Changes to a minibinder against a Rhizobiaceae toxin

The target is a toxin from a Rhizobiaceae bacterium, possibly a single domain of it: MARYRLSRIADQKIESIYEYSILRFGEAQADSYFLGLHDLFELLASNPLMGQEEPELGDGIRRFLYEAHIVFYRPMSDGVLILDLKGVRQR

The starting minibinder is: QRSTDDMTNDEREAEMERLLAEIRAKASPEKVARAERIVAHAQKIRRSGLTESQLAFFYKLAIRLLRRLLQ

Predicted structure:
């Protein structure tokens, strides 16, 4: 069964961005954004090759744009590992 | 510290209630108020009709936030 896992970095960033989003935009808007992010992670787990290859960051690393963030991940035998999230203007 | 990735959502609910009780017993009134808001928000999300995996995502976030209030 395909699944996603979060790296420590990704997990910490998701928590920080969620808290910020609640304070900045309110619970409803933050929940909607992060619900969509979770659904994307599940989609990536079922379709590990759908993101664009990012060879400059390392072998097997891919990226996928979600709203204001770029999701970096690596395909795994049983899904994906979510490595990091970066704001669209971060490099 | 126990990983939430391997819990069921029922176990995550129990963990949230356990953490809230511990925060009520040990933490400042400000942290208690924050913890109560976190749990109330998770209960609101539970009632919104999400799938089990969607709910798990939010429950794991709630547990991490509660654990930080005890540290």
């Amino acid at each position: 069964m395909a699944r996603y896992r979060l790296s420590r970095i990704a997990d910490q960033k998701i928590e920080s961005i969620y808290e910020y989003s609640i304070l900045r935009f309110g619970e409803a808007q933050a929940d909607s954004y992060f619900l969509g992010l979770h659904d994307l992670f599940e989609l990536l787990a079922s379709n590990p090759l759908m993101g664009q290859e990012e060879p400059e960051l390392g072998d097997g690393i891919r990226r996928f744009l979600y709203e204001a963030h770029i999701v970096f991940y690596r395909p795994m035998s049983d899904g994906v590992l979510i490595l990091d999230l970066k704001g669209v203007r971060q490099r | 510290q126990r990983s939430t990735d391997d819990m069921t959502n029922d176990e995550r609910e129990a963990e949230m209630e356990r953490l809230l009780a511990e925060i009520r017993a040990k933490a400042s009134p400000e942290k208690v108020a924050r913890a109560e808001r976190i749990v109330a928000h998770a209960q609101k999300i539970r009632r919104s009709g999400l799938t089990e995996s969607q709910l798990a995502f939010f429950y794991k976030l709630a547990i991490r936030l509660l654990r930080r209030l005890l540290q």

All structures here, and all verdicts on whether a change helps, harms or preserves binding, are computed rather than measured.

Mutant 1. The change is p.Leu61Phe, in the binder's third helix, where leucine rests against target Ile14, Glu15 and Tyr18. It is predicted to be severely damaging, so the starting design remains the incumbent. Phenylalanine keeps target Ile14 and Glu15 and reaches Asp11 and Phe34, but leaves Tyr18, which now hydrogen-bonds to binder His41. The rigid ring may fit this spot less well than leucine.

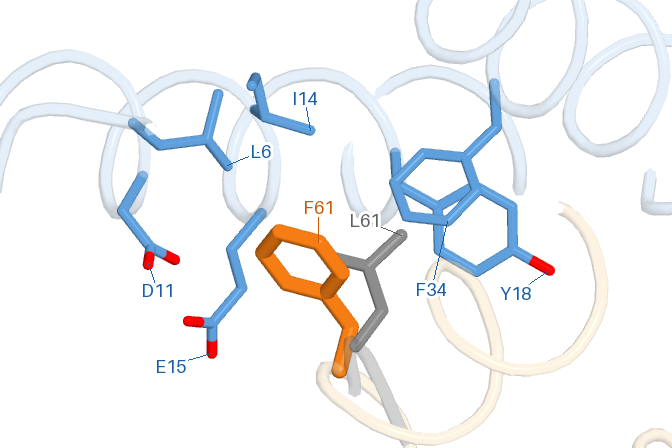
The change p.Leu61Phe near target Ile14, Glu15, Tyr18 and Phe34, with the old side chain gray, the new one orange and target residues blue. Only one of the repeated predictions is pictured each time, with dashes for its possible hydrogen bonds; some don't hold up in repeat predictions, and the text doesn't count them.

Mutant 2. This combines p.Ser53Gln, p.Gln54Tyr, p.Phe57Tyr and p.Arg64Asn, all in helix 3. Ser53 hydrogen-bonds to target His38 and Glu42; Gln54 lies against target Leu35 and His38 and bonds to Asp39; Phe57 covers target Ile14, Phe34 and His38; Arg64 pairs with target Asp11. The set is predicted to be highly damaging and is dropped. No reliable complex emerges, so no single change can be blamed.

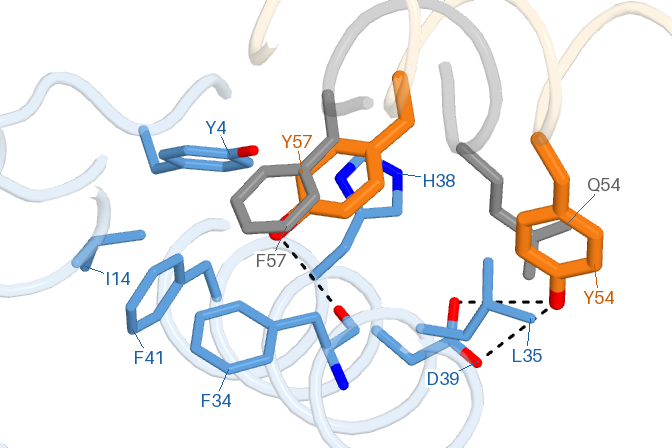
The changes p.Phe57Tyr and p.Gln54Tyr near target Ile14, Phe34, Leu35, His38 and Asp39.

Mutant 3. Here p.Asp5Ser alters a loop residue with no lasting target contact, and p.Leu61Asp replaces the leucine on target Ile14, Glu15 and Tyr18. The prediction is that the pair is very damaging, and the incumbent stays. The binder's placement becomes uncertain. Aspartate is the likelier cause, since it brings negative charge to a partly hydrophobic site beside target Glu15.

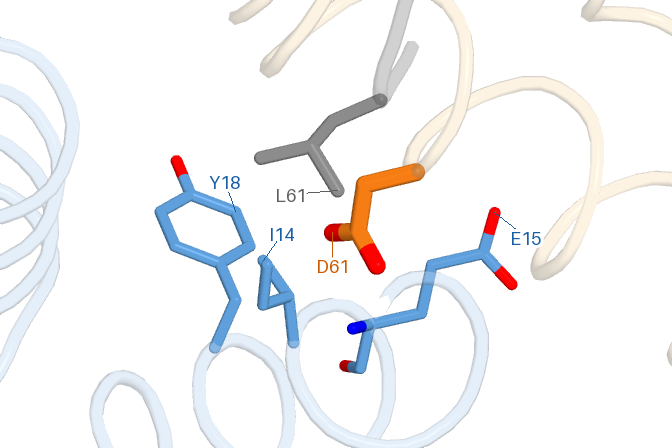
The change p.Leu61Asp near target Ile14, Glu15 and Tyr18.

Mutant 4. The changes are p.Ile45Arg, p.Ser53His, p.Gln54Thr and p.Phe58Trp. Ile45, in helix 2, touches target Asp31; Ser53 and Gln54 bond around target His38, Asp39 and Glu42; Phe58 sits among target Tyr18, Asp31, Phe34 and Leu35. Together they are predicted to be severely damaging, and none is kept. The model finds no dependable arrangement. Tryptophan may crowd its site, though disturbed hydrogen bonds could matter as much.

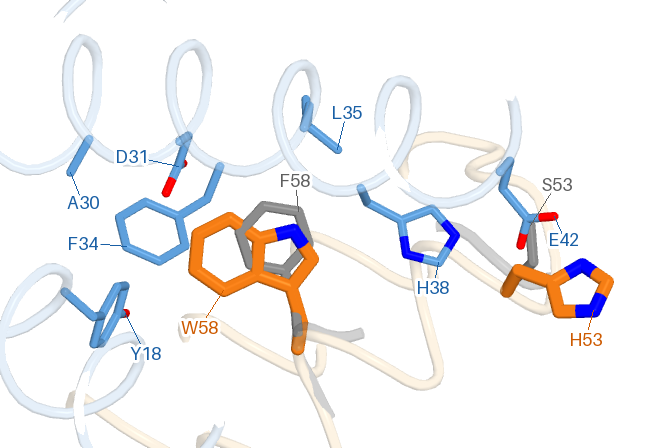
The changes p.Phe58Trp and p.Ser53His near target Tyr18, Phe34, Leu35, His38 and Glu42.

Mutant 5. On its own, p.Phe57Ile removes the ring spanning target Ile14, Phe34 and His38. This is predicted to be highly damaging and is discarded. Isoleucine retains target Phe34 and His38 but misses Ile14. Binder Ser53 loses its hydrogen bonds and Gln54 leaves target His38, although binder His41 and Leu61 gain contacts. The broad ring probably seats this part of the helix better than a branched chain.

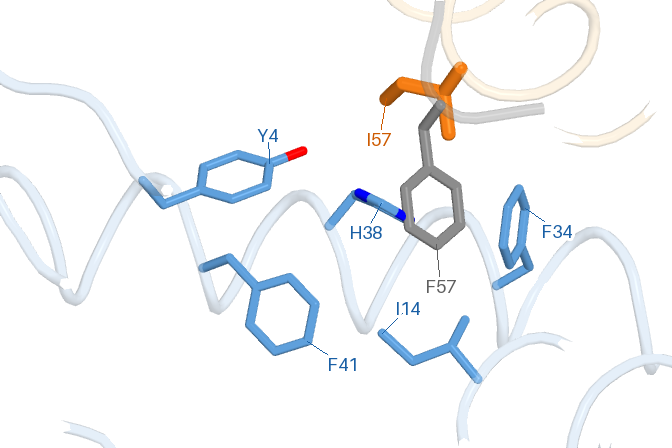
The change p.Phe57Ile near target Ile14, Phe34 and His38.

Mutant 6. In helix 2, p.Lys44Arg replaces a lysine with no persistent target contact, and p.Ile45Leu reshapes the residue against target Asp31. The pair is predicted to be advantageous and becomes the incumbent. Arg44 forms a salt bridge with target Glu27, while Leu45 still touches Asp31. Arginine's longer reach toward an acidic neighbor is a plausible explanation, but neither change is tested alone.

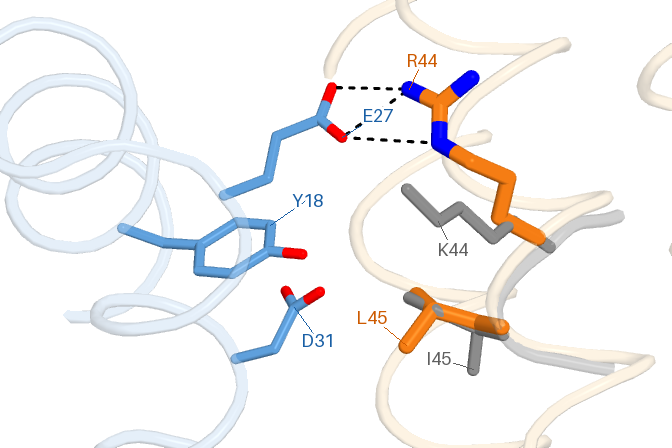
The changes p.Ile45Leu and p.Lys44Arg near target Tyr18, Glu27 and Asp31.

Mutant 7. This pairs p.Phe57Val, at the ring on target Ile14, Phe34 and His38, with p.Arg68Gln, at an arginine that bridges to target Glu15 and Glu19 in the incumbent. The result is predicted to be very damaging, and both are dropped. Valine reaches only target His38, glutamine merely grazes Glu15, and binder His41 leaves target Ile22. Lost hydrophobic coverage and lost charge pairing may both contribute.

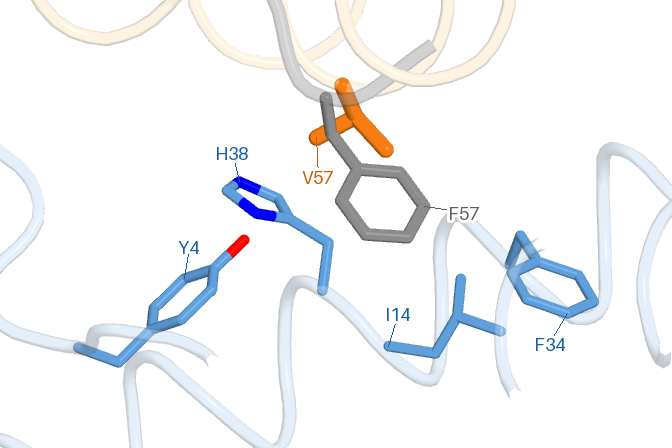
The change p.Phe57Val near target Ile14, Phe34 and His38.

Mutant 8. With p.Phe57Arg, a long, charged side chain replaces the ring on target Ile14, Phe34 and His38. It is predicted to be severely damaging, leaving the incumbent in place. Arginine keeps target Phe34 and His38 and gains a salt bridge to Glu42, but Ile14 is lost, as with isoleucine and valine. Binder His41 and Leu45 also lose packing around target Asp31. An ion pair apparently cannot replace the ring's fit.

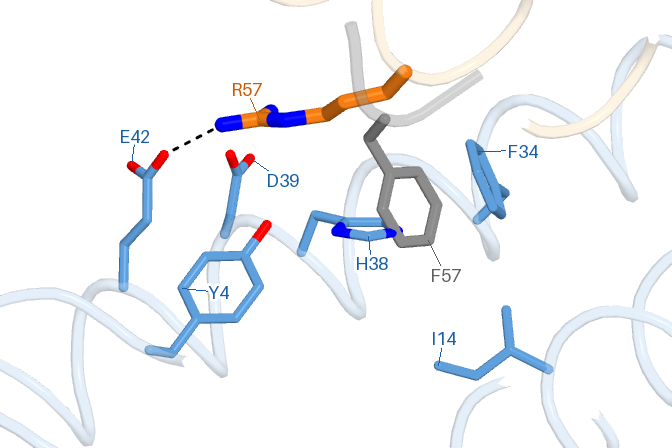
The change p.Phe57Arg near target Ile14, Phe34, His38 and Glu42.

Mutant 9. The change p.Leu45Tyr enlarges the helix 2 residue touching target Asp31. Tyrosine is predicted to be damaging and is not retained. It hydrogen-bonds to target Tyr18 but no longer packs against Asp31. A compact aliphatic side chain seems to suit this position better.

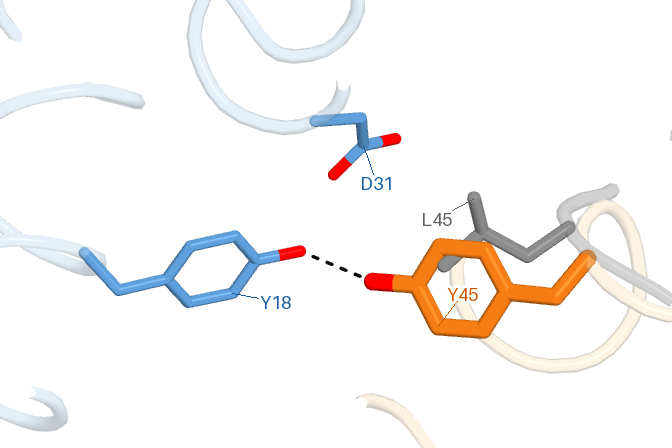
The change p.Leu45Tyr near target Tyr18 and Asp31.

Mutant 10. Late in helix 3, p.Leu65Val and p.Arg68Leu alter residues that meet target Glu15 and Glu19, Leu65 by packing and Arg68 by salt bridges. This pair is predicted to be highly damaging and is set aside. Valine touches only target Glu15, Leu68 makes no lasting contact, and binder His41 leaves target Ile22. The glutamates probably favor both reach and positive charge, though these effects are not separated.

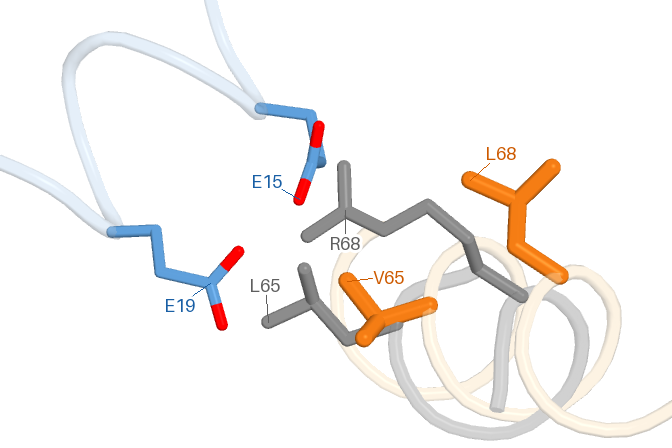
The changes p.Leu65Val and p.Arg68Leu near target Glu15 and Glu19.

Mutant 11. This carries p.His41Tyr, p.Phe57Thr, p.Phe58His and p.Arg64Lys. His41, in helix 2, contacts target Ile22 and Glu27 and hydrogen-bonds to Asp31; the phenylalanines flank target Phe34; Arg64 bridges to target Asp11 and Glu15. The combination is predicted to be very damaging, and the incumbent stands. No trustworthy binding geometry results. Making both central hydrophobic residues polar is a likely cause, although the other changes may contribute.

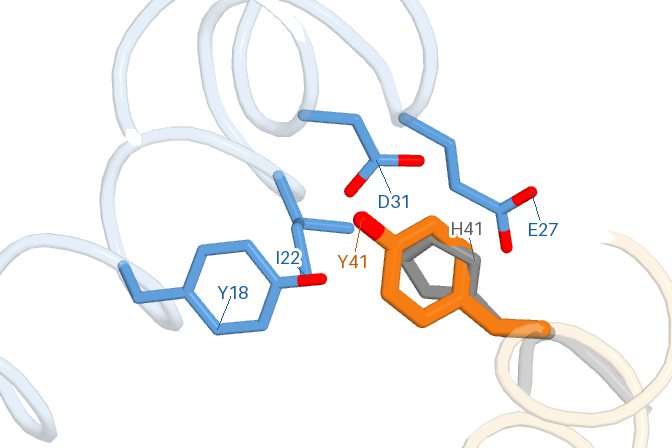
The change p.His41Tyr, laid onto the incumbent's pose, near target Tyr18, Ile22, Glu27 and Asp31.

Mutant 12. In helix 3, p.Ala62His replaces an alanine that has no regular contact with the target. Histidine is predicted to be advantageous, making this the incumbent. It packs against target Tyr18 and hydrogen-bonds to it, while binder Leu65 also gains Tyr18 and Arg64 packs against target Glu15. A small polar ring probably fills unused space beside the tyrosine.

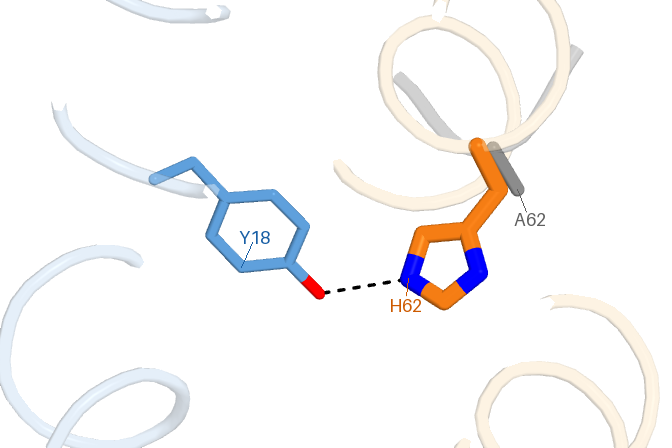
The change p.Ala62His beside target Tyr18.

Mutant 13. Here p.Ala21Glu alters a helix 1 residue outside the interface, and p.Leu65Met replaces the leucine on target Glu15, Tyr18 and Glu19. The pair is predicted to be tolerated, with no clear gain, so the incumbent stays. Binder Glu21 makes no stable target contact. Methionine keeps target Tyr18 and Glu19 but leaves Glu15, and seems long and hydrophobic enough to stand in for leucine.

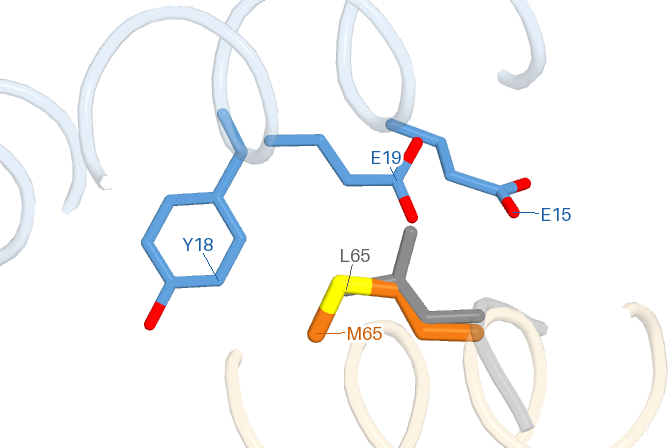
The change p.Leu65Met near target Glu15, Tyr18 and Glu19.

Mutant 14. The changes p.Leu45Ile and p.His62Ala restore starting residues where the incumbent touches target Asp31 and Tyr18, respectively. Reverting is predicted to be damaging, so Leu45 and His62 remain. Isoleucine still meets target Asp31, but Ala62 and binder Leu65 both lose target Tyr18. Given mutant 12, removing histidine could explain the decline; isoleucine's share is unresolved.

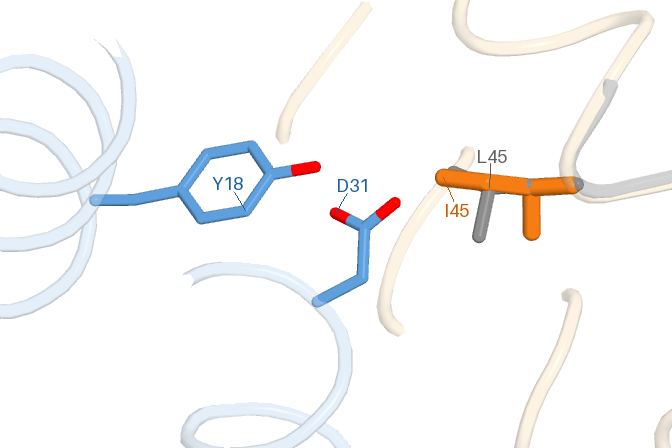
The change p.Leu45Ile near target Tyr18 and Asp31.

Mutant 15. This combines p.His41Trp, p.Leu50Gln, p.Phe57Gln and p.Leu61Val. His41 bonds to target Asp31, Leu50 reaches from a loop to target Leu35, and Phe57 and Leu61 share target Ile14. The set is predicted to be severely damaging and is discarded. The model cannot place the binder with confidence. Reduced hydrophobic coverage and added bulk at position 41 are both possible causes.

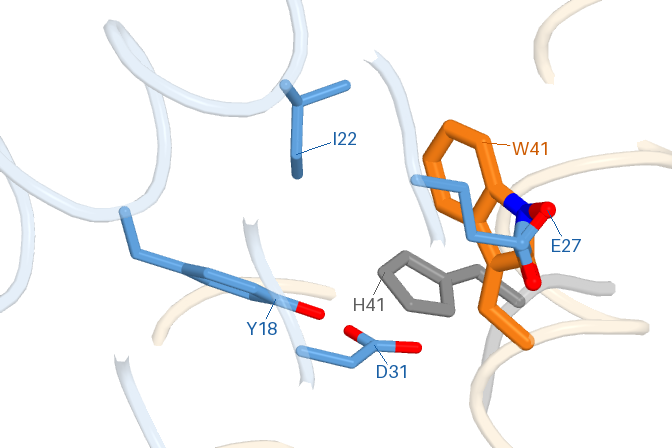
The change p.His41Trp near target Tyr18, Ile22, Glu27 and Asp31.

Mutant 16. Now p.Leu65Met stands alone, replacing the leucine against target Glu15, Tyr18 and Glu19. It is predicted to be tolerated, about level with the incumbent, and is not adopted. Methionine again covers target Tyr18 and Glu19, and binder His41 gains a hydrogen bond to Tyr18. Leucine and methionine appear roughly interchangeable here.

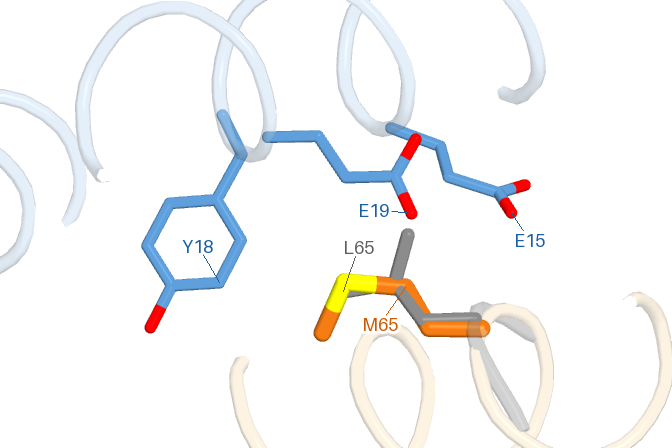
The change p.Leu65Met with target Glu15, Tyr18 and Glu19.

Mutant 17. The changes are p.Ser53Tyr, p.Phe58Trp, p.Arg64Lys and p.Arg68Gln. Ser53 bonds to target Glu42, Phe58 nestles among target Tyr18, Asp31, Phe34 and Leu35, and the arginines pair with target Asp11, Glu15 and Glu19. Collectively they are predicted to be highly damaging, and none carries forward. The complex is too uncertain to assign contacts. Added bulk at positions 53 and 58, or the charge lost at 68, could be responsible.

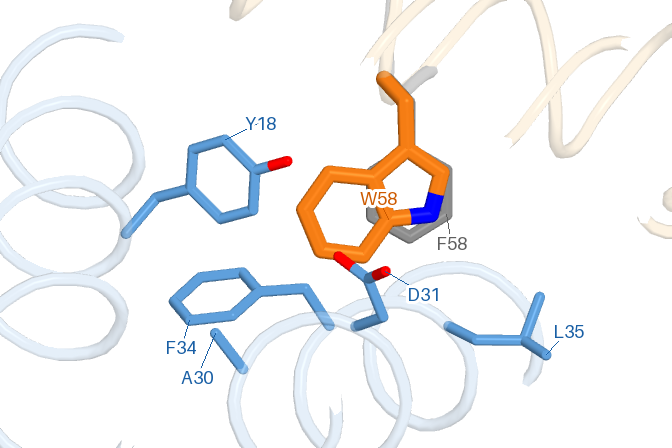
The change p.Phe58Trp, laid onto the incumbent's pose, near target Tyr18, Asp31, Phe34 and Leu35.

Mutant 18. This carries p.Thr4Pro, p.Arg24Lys, p.Arg64Met and p.Leu65Met. Thr4, in a loop, and Arg24, in helix 1, lack lasting target contacts. Arg64 bridges to target Asp11 and touches Glu15, while Leu65 lies on target Glu15, Tyr18 and Glu19. The set is predicted to be advantageous and becomes the incumbent. Pro4 and Lys24 stay outside the interface. Met64 packs against target Asp11 and Glu15, and Met65 keeps leucine's partners while adding a backbone hydrogen bond with Glu15. Binder Lys60 takes over the bridge to target Asp11, and His41 bonds to target Tyr18, though binder Asp5 comes unfavorably close to Asp11. Since p.Leu65Met alone is neutral, Met64 may help by adding packing while lysine supplies the charge, but no mutant isolates it.

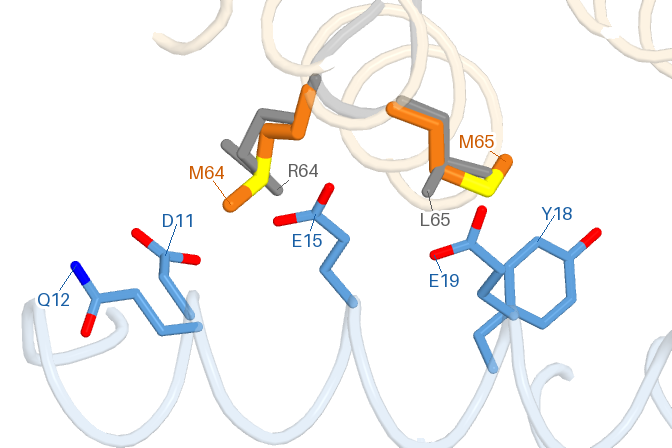
The changes p.Leu65Met and p.Arg64Met near target Asp11, Glu15, Tyr18 and Glu19.

Mutant 18 is the best design overall and is predicted to bind far better than the start. Its sequence is: QRSPDDMTNDEREAEMERLLAEIKAKASPEKVARAERIVAHAQRLRRSGLTESQLAFFYKLHIMMLRRLLQ

It retains p.Thr4Pro, p.Arg24Lys, p.Lys44Arg, p.Ile45Leu, p.Ala62His, p.Arg64Met and p.Leu65Met, and its interface is modelled with confidence.

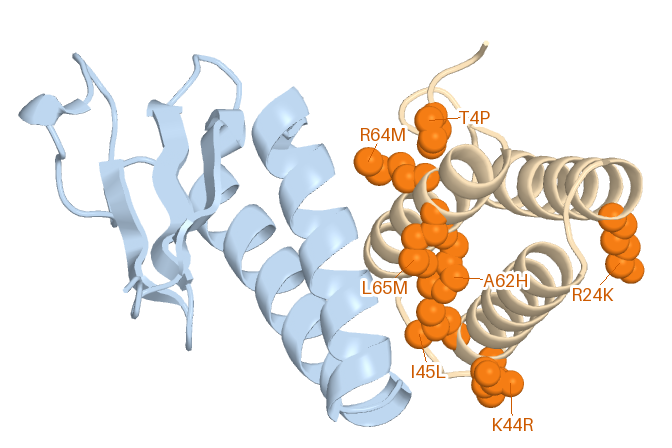
The final complex, with the target pale blue, the binder pale orange and side chains that differ from the start as orange spheres.

The predictions favor a closely fitted hydrophobic center from binder Phe57, Phe58 and Leu61, covering Ile14, Tyr18, Phe34 and Leu35 on the target's helices. Single changes support Phe57 and Leu61, whereas Phe58 is only ever replaced alongside other residues. Nearby, they favor histidine at binder position 62 against target Tyr18, a compact aliphatic residue at 45 against target Asp31, and leucine or methionine at 65. Binder His41, Ser53 and Gln54 supply hydrogen bonds to target Asp31, Glu42 and Asp39, respectively, though none is tested alone.

Around that center, the favored design meets target acids with positive charge: binder Arg44 with Glu27, Lys60 with Asp11, Arg34 with Glu19, and Arg68 with Glu15 and Glu19. Position 64 can be methionine, at least when Lys60 pairs with target Asp11. The predictions argue against smaller or charged residues at binder position 57, phenylalanine and probably aspartate at 61, tyrosine at 45, and probably removal of the charge at 68. They disfavor trading established packing for a new hydrogen bond or salt bridge.